The target is the polymerase nucleotidyl transferase domain-containing protein of Adonisia turfae CCMR0082, possibly a single domain of it.

Target sequence: MSTLEYLRQEKRDEILALAEKHGISNVRIFGSVAREKDTPDSDVDFLINLQEGHGLFDWIHFKQDLEELLNLDIDVWPESNLKPYILPGILADAQPL

Starting nanobody, numbered sequentially along its chain: QVQLQESGGGLVQAGGSLRLSCTTSGLIDGSDLLSWFRQAPGEEREFVGAILVQFGFIDYADSVKGRFTISRDNAKNTFYLQMNSLKTEDTAVYYCAASNLRRIRPKSLPDYWGQGTQVTVSS

Structure prediction before any mutation:
Amino acid sequence: MSTLEYLRQEKRDEILALAEKHGISNVRIFGSVAREKDTPDSDVDFLINLQEGHGLFDWIHFKQDLEELLNLDIDVWPESNLKPYILPGILADAQPL
Amino acid sequence: QVQLQESGGGLVQAGGSLRLSCTTSGLIDGSDLLSWFRQAPGEEREFVGAILVQFGFIDYADSVKGRFTISRDNAKNTFYLQMNSLKTEDTAVYYCAASNLRRIRPKSLPDYWGQGTQVTVSS
């Protein structure tokens, strides 16, 4: 089972529940995992949106909860804080859970 | 090891402004959270604000929102707290602090602390 399949098939509901808990929406996967070119050392890249009234500590706690849930190296990328010149490439790669 | 040194504290009249600096050394990278805390006499340390280095996420305690601004100068490895519209209740020792967020279960308190700098706001 690929990491992408694992996230989407086995962990999807738990990831989305953690996202909702922390005011996070639109959870997408991008990068090497989304392209299925990841290695055991690869980080899992999530692209997310922070809902109104949520910020830095919601991001921290979501990242920590994901790392505990998945036992994987996790990067969480907030769409609103990304530089405009890199966002189109990420969006082209991104796949919804 | 991360090392932190505050400067810029002093005596200022209410309504005035002061800028604190924190020089950082050691392992400061995108995963580090840089924070300001303060401690008034007889009180516990209170969170003031923080920046996540990677994305420039900034958050503030409600008591200082709109009056205090956090910024960073990457070229100088320096982290700032601009304090405007100061009140007597802002009187405290101010600490800069750092947390490395790559650990699975980071502590609720920062891992590294500076020595502190005194800010006194007179009426």

All structures and binding changes described here are computed predictions, not laboratory measurements.

## Variant 1: position 59

The first mutation is aspartate 59 to threonine, in the binder's CDR2, where the aspartate rests against the target's Leu56. This mutation is predicted to reduce binding sharply, and the starting design stays.

No reliable pose emerges. Threonine removes a charge and branches close to the backbone, and either change might unsettle this part of the binder.

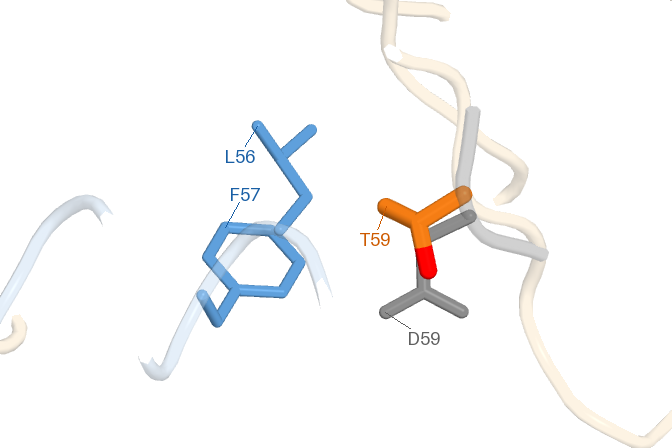
Aspartate 59 to threonine near target Leu56 and Phe57, with the old side chain in gray, the new one in orange and target residues in blue. These views use one predicted model apiece and draw its polar contacts as dashes; the description keeps to bonds found in a majority of the models.

## Variant 2: position 57

Phenylalanine 57 to glutamine replaces a CDR2 ring that packs against the target's Leu50, Leu56, Trp59 and Asn81. The variant is modelled as a far worse binder than the starting design and is dropped.

Again the complex has no trustworthy pose. A polar amide is probably a poor partner for this largely hydrophobic patch.

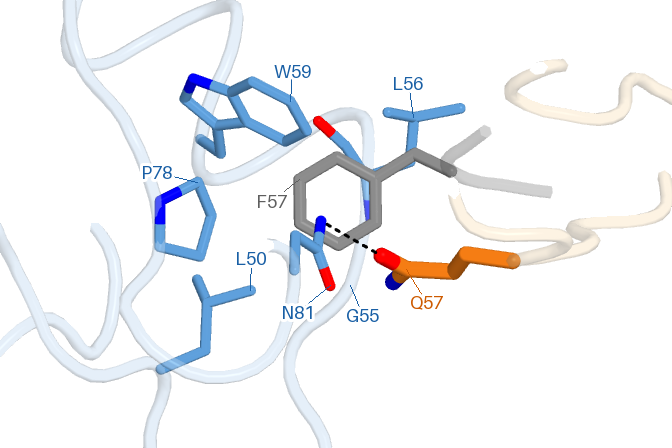
Phenylalanine 57 to glutamine, with target Leu50, Gly55, Leu56, Trp59, Pro78 and Asn81.

## Variant 3: position 52

Leucine 52 to alanine shortens a CDR2 side chain lying on the target's Leu56 and Trp59. The predicted complex is about as tight as the starting one, so the leucine stays.

Alanine still reaches target Trp59 but loses Leu56, a contact that apparently adds little from this position.

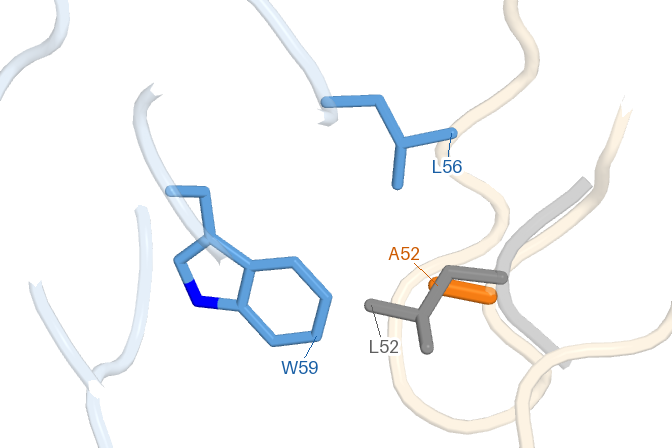
Leucine 52 to alanine, with target Leu56 and Trp59.

## Variant 4: position 104

Isoleucine 104 to arginine changes a CDR3 residue that only grazes the target's Gln64 and Glu67. Set against the starting design, this variant is predicted to be a stronger binder, and it becomes the best design so far.

The arginine lies along target Glu67, Asn71, Leu72 and Asp73. It hydrogen bonds to the side chain and backbone of Asn71 and forms a salt bridge with Asp73. The binder's Leu101 also gains a backbone hydrogen bond to target Lys63. A long, positive hydrogen bond donor seems to suit this polar, acidic stretch, where isoleucine has little to offer.

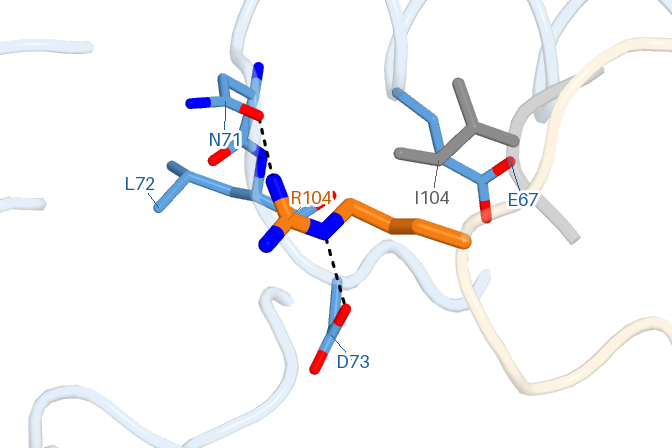
Isoleucine 104 to arginine, with target Glu67, Asn71, Leu72 and Asp73.

## Variant 5: positions 59, 102, 104 and 107

This variant combines aspartate 59 to serine, arginine 102 to tyrosine, arginine 104 to lysine and lysine 107 to isoleucine. Beforehand, the binder's Asp59 touches target Leu56 and Phe57. In CDR3, Arg102 brushes target Lys63, Arg104 holds its network around target Asn71 and Asp73, and Lys107 lies on target Gln64 and pairs with Asp65. Together the mutations are a predicted downgrade to binding, and none is kept.

The binder's Ser59 preserves the old contacts, but Tyr102 and Lys104 make no lasting ones. Ile107 packs on target Phe57, and the salt bridge to Asp65 is gone. The lost polar interactions are a plausible cause, though no single mutation can be blamed.

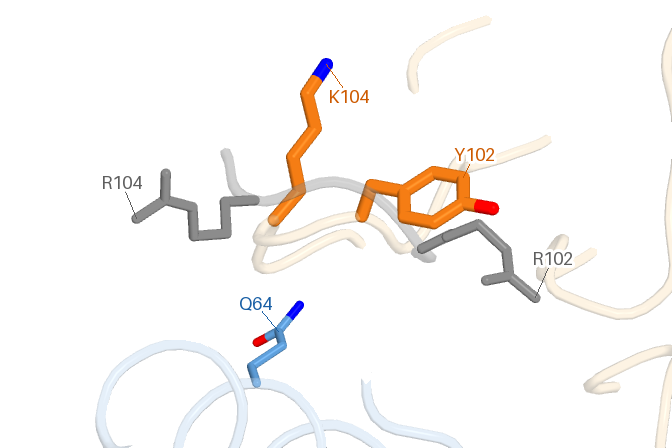
Arginine 104 to lysine and arginine 102 to tyrosine, with target Gln64 and the old binder laid onto the new pose.

## Variant 6: position 54

Glutamine 54 to arginine alters a CDR2 residue in marginal contact with the target's Trp77. The mutation boosts predicted binding and is carried forward.

The arginine forms a salt bridge with target Asp75, while the binder's Leu33 loses its contact with target Ile60. The new charge pair, beside the hydrophobic patch, probably outweighs that loss.

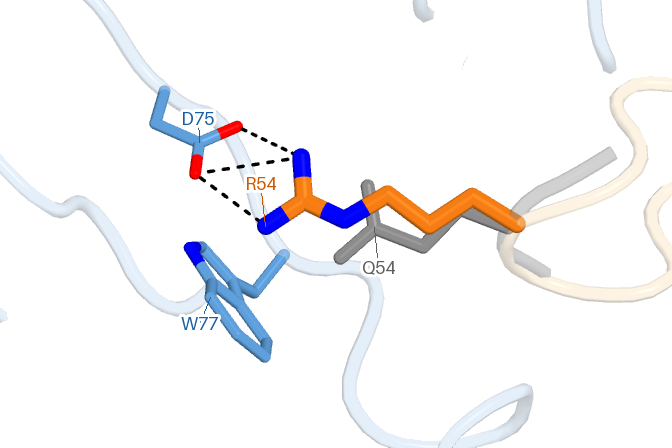
Glutamine 54 to arginine, with target Asp75 and Trp77.

## Variant 7: position 57

Phenylalanine 57 to methionine replaces the binder ring now sitting on target Leu50, Gly55, Leu56, Trp59 and Asn81. The variant is computed to be a better binder than the best design so far and takes its place.

Methionine keeps target Leu56, Trp59 and Asn81, gives up Leu50 and Gly55, and adds Pro78. Elsewhere, binder Leu33 regains target Ile60, binder Asp59 packs on target Phe57, and binder Phe55 makes a backbone hydrogen bond to target Asn81. Given the glutamine result, the site seems to need hydrophobic character but not a ring, and a flexible chain may let its neighbors settle better.

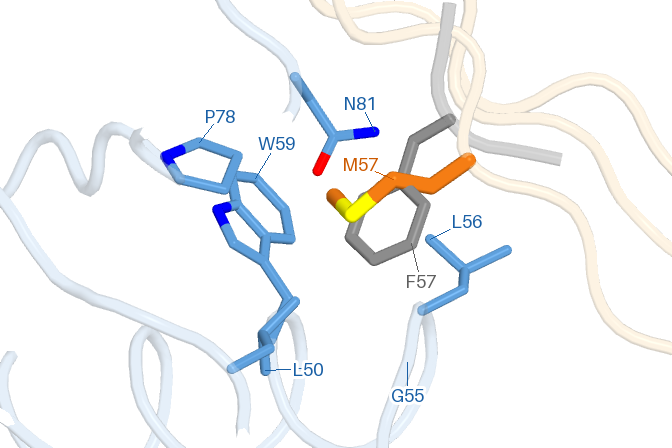
Phenylalanine 57 to methionine, with target Leu50, Gly55, Leu56, Trp59, Pro78 and Asn81.

## Variant 8: position 52

Leucine 52 to alanine returns on the updated binder, where the leucine still touches target Leu56 and Trp59. The complex is expected to be about as tight as with the best design so far, and the mutation is not kept.

As before, alanine retains only target Trp59. The same result on another background suggests that bulk here is dispensable.

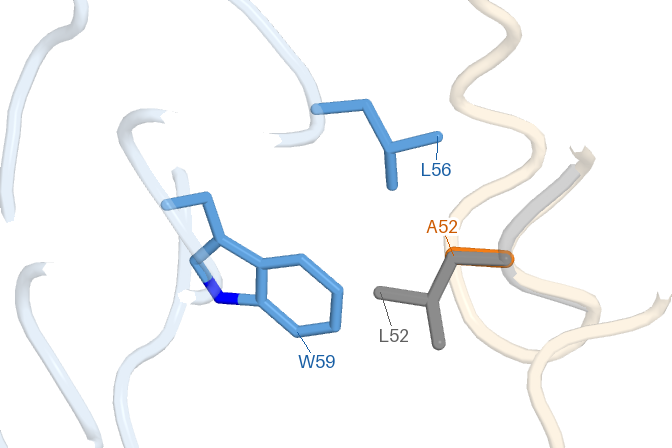
Leucine 52 to alanine on the updated binder, with target Leu56 and Trp59.

## Variant 9: position 102

Arginine 102 to asparagine changes the CDR3 residue that skims the target's Lys63. Against the best design so far, the variant is a roughly equivalent binder in the prediction, so the arginine remains.

Asparagine has no stable contact with the target, and the backbone hydrogen bond from binder Phe55 to target Asn81 disappears. Neither that bond nor the arginine appears essential.

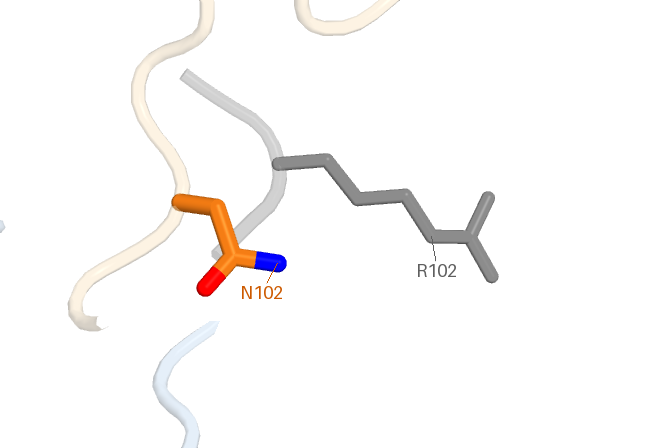
Arginine 102 to asparagine, with no target residue close enough to be drawn.

## Variant 10: position 55

Phenylalanine 55 to asparagine removes a CDR2 ring packed against the target's Trp59, Trp77, Pro78 and Leu82, at a residue whose backbone hydrogen bonds to target Asn81. This is a large predicted downgrade to binding and is discarded.

No dependable pose is found. A small polar side chain presumably cannot cover these aromatic and aliphatic residues, which suggests that the ring is an anchor.

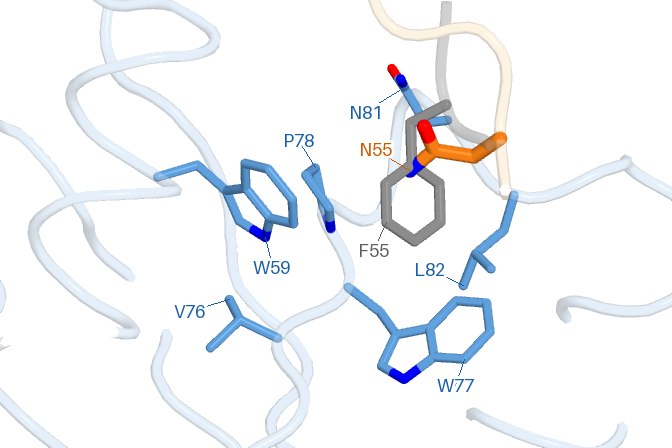
Phenylalanine 55 to asparagine, with target Trp59, Val76, Trp77, Pro78, Asn81 and Leu82.

## Variant 11: positions 55, 59, 101 and 104

The mutations are phenylalanine 55 to tryptophan, aspartate 59 to serine, leucine 101 to serine and arginine 104 to lysine. The binder's Phe55, Asp59 and Arg104 start with the contacts already described. Its Leu101, in CDR3, packs on target Trp59 and Ile60 and makes a backbone hydrogen bond to target Lys63. The combination greatly reduces predicted binding, and none of it is retained.

The binder's Trp55 and Ser59 reproduce the earlier contacts. Ser101 keeps the backbone bond but loses the packing, and Lys104 keeps only the salt bridge to target Asp73. The thinner CDR3 contacts are a likely cause, but the tryptophan and Ser59 cannot be cleared.

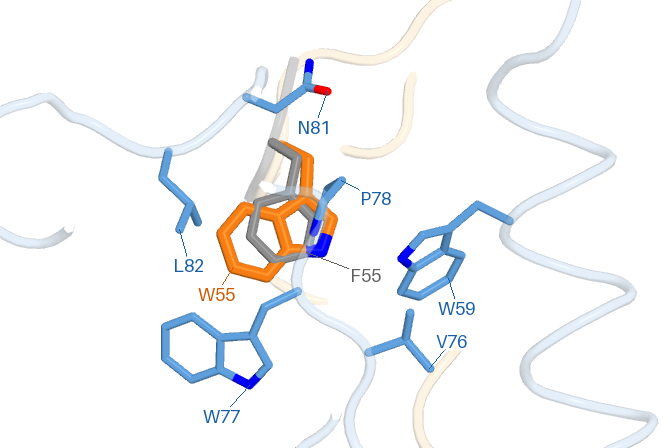
Phenylalanine 55 to tryptophan, with target Trp59, Val76, Trp77, Pro78, Asn81 and Leu82.

## Variant 12: positions 28, 99, 106 and 110

Isoleucine 28 to proline in CDR1 comes with serine 99 to glycine, proline 106 to tyrosine and proline 110 to phenylalanine in CDR3. Of the old residues, only Pro106 makes even a light contact, with target Gln64. The variant is modelled as a better binder than the best design so far, and all four mutations are carried forward.

Tyr106 still only grazes target Gln64, and the other new residues have no steady contact. Binder Leu109 gains target Ile60, while binder Leu33 loses target Leu56. These contacts do not explain the gain. Exchanging prolines and adding glycine may reshape the loops, but the credit belongs to the group.

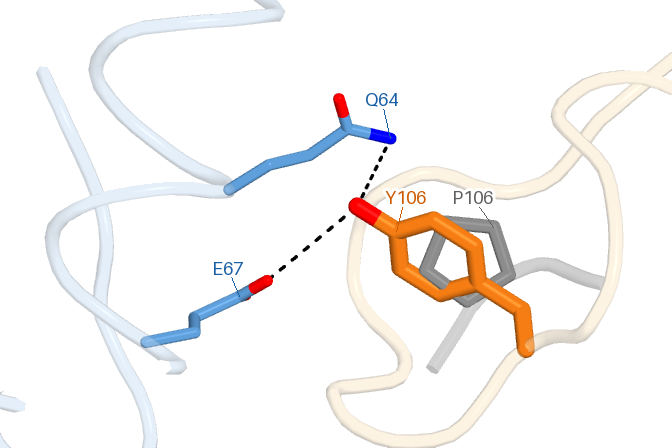
Proline 106 to tyrosine, with target Gln64 and Glu67.

## Variant 13: position 52

Leucine 52 to glutamate puts a charge where the binder touches target Leu56 and Trp59. The computed complex is about as tight as with the best design so far, which stays unchanged.

Glutamate keeps both contacts. Binder Leu33 picks up target Leu56, and binder Leu109 picks up target Phe57. Tolerance of both alanine and glutamate suggests that this position is not tightly buried.

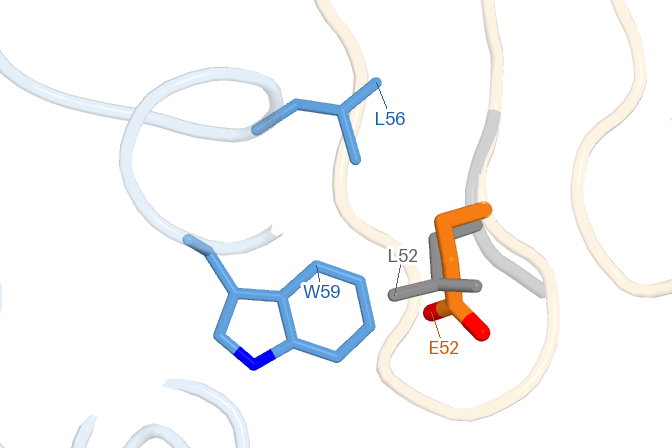
Leucine 52 to glutamate, with target Leu56 and Trp59.

## Variant 14: position 59

Aspartate 59 to phenylalanine enlarges the binder side chain resting on target Leu56 and Phe57. Set against the best design so far, the variant is predicted to be a much weaker binder and is dropped.

The ring reaches target Gly55, Leu56 and Trp59, but the pose shifts. The binder's framework Phe47 gains target Leu56, while binder Leu52 loses it, and binder Phe55 comes away from target Pro78 and Leu82. The ring seems to displace that anchor. Since threonine also fares badly, the aspartate's shape or charge may matter beyond its small size.

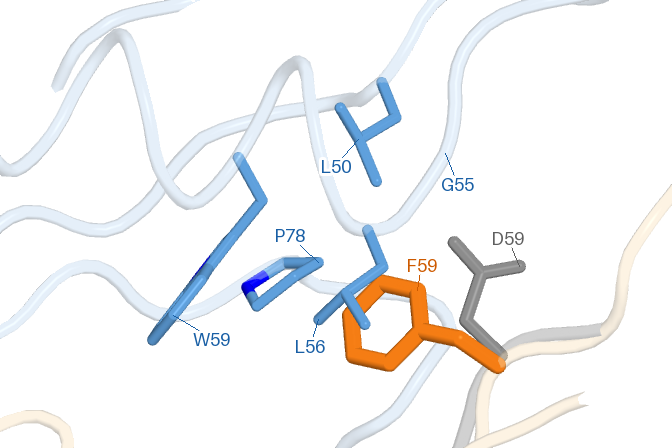
Aspartate 59 to phenylalanine, with target Leu50, Gly55, Leu56, Trp59 and Pro78 and the old binder laid onto the new pose.

## Variant 15: position 33

Leucine 33 to phenylalanine changes a CDR1 residue that packs on the target's Ile60. The mutation is roughly neutral for predicted binding and is not adopted.

The ring touches both target Leu56 and Ile60, and binder Arg105 gains target Asn71. However, binder Arg104 loses its packing on target Glu67, Asn71 and Leu72. The gains and losses may cancel.

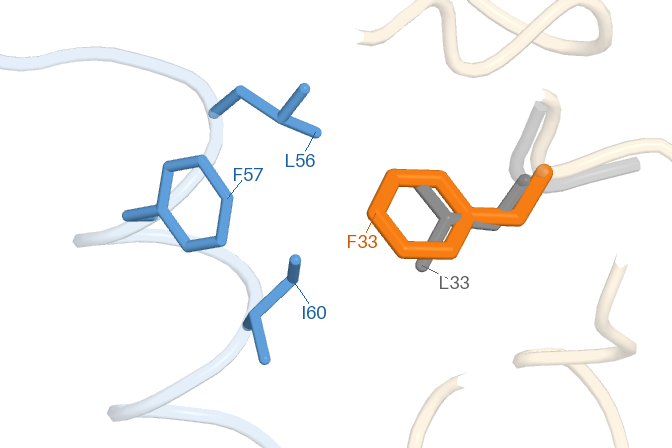
Leucine 33 to phenylalanine, with target Leu56, Phe57 and Ile60.

## Variant 16: position 101

Leucine 101 to proline changes the CDR3 residue that covers target Trp59 and Ile60 and hydrogen bonds through its backbone to target Lys63. The mutation reduces predicted binding, so the leucine stays.

Proline keeps target Trp59 and the backbone bond but misses Ile60. Binder Leu33 gains target Leu56, and binder Arg104 loses target Glu67. Serine here also gave up packing, so leucine's hydrophobic reach probably matters, and proline may additionally constrain the loop.

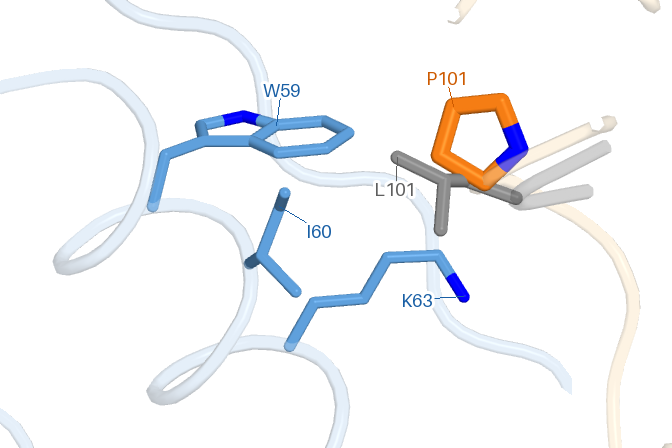
Leucine 101 to proline, with target Trp59, Ile60 and Lys63.

## The final design

The best design overall is variant 12. It carries Arg104, Arg54 and Met57 from single mutations, plus Pro28, Gly99, Tyr106 and Phe110 as a group. It is predicted to bind far better than the starting design, with a confidently modelled interface.

Final sequence: QVQLQESGGGLVQAGGSLRLSCTTSGLPDGSDLLSWFRQAPGEEREFVGAILVRFGMIDYADSVKGRFTISRDNAKNTFYLQMNSLKTEDTAVYYCAAGNLRRRRYKSLFDYWGQGTQVTVSS

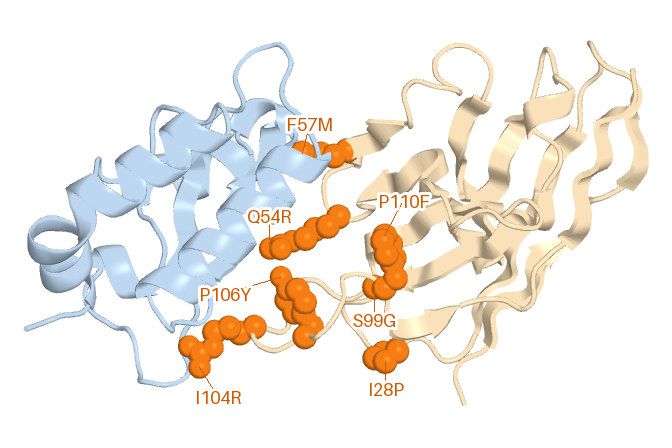
The whole final complex, with the target in pale blue, the binder in pale orange and side chains that differ from the start as orange spheres.

## What this target wants

The predictions favor hydrophobic cover for the target's Leu56, Trp59, Ile60, Trp77, Pro78 and Leu82. On the binder, that means phenylalanine at 55, a flexible nonpolar chain such as methionine at 57, and leucine at 101. Binder Leu33 and Leu109 add packing on target Ile60, and binder Phe47 on target Phe57, though the last two positions are untested.

Beside that patch, the predictions favor arginines that reach the target's acidic residues: binder Arg54 for Asp75, and binder Arg104 for Asp73 and neighboring Asn71. Lysine at 104 never reproduces the hydrogen bonds, though it appears only alongside other mutations. Binder positions 52, 33 and 102 accept the single substitutions tried without predicted gain, and the loop mutations at 28, 99, 106 and 110 are supported only as a set.

The predictions argue against polar amides at binder positions 55 and 57, proline at 101, and threonine or a bulky ring at 59, where aspartate remains the best-supported choice.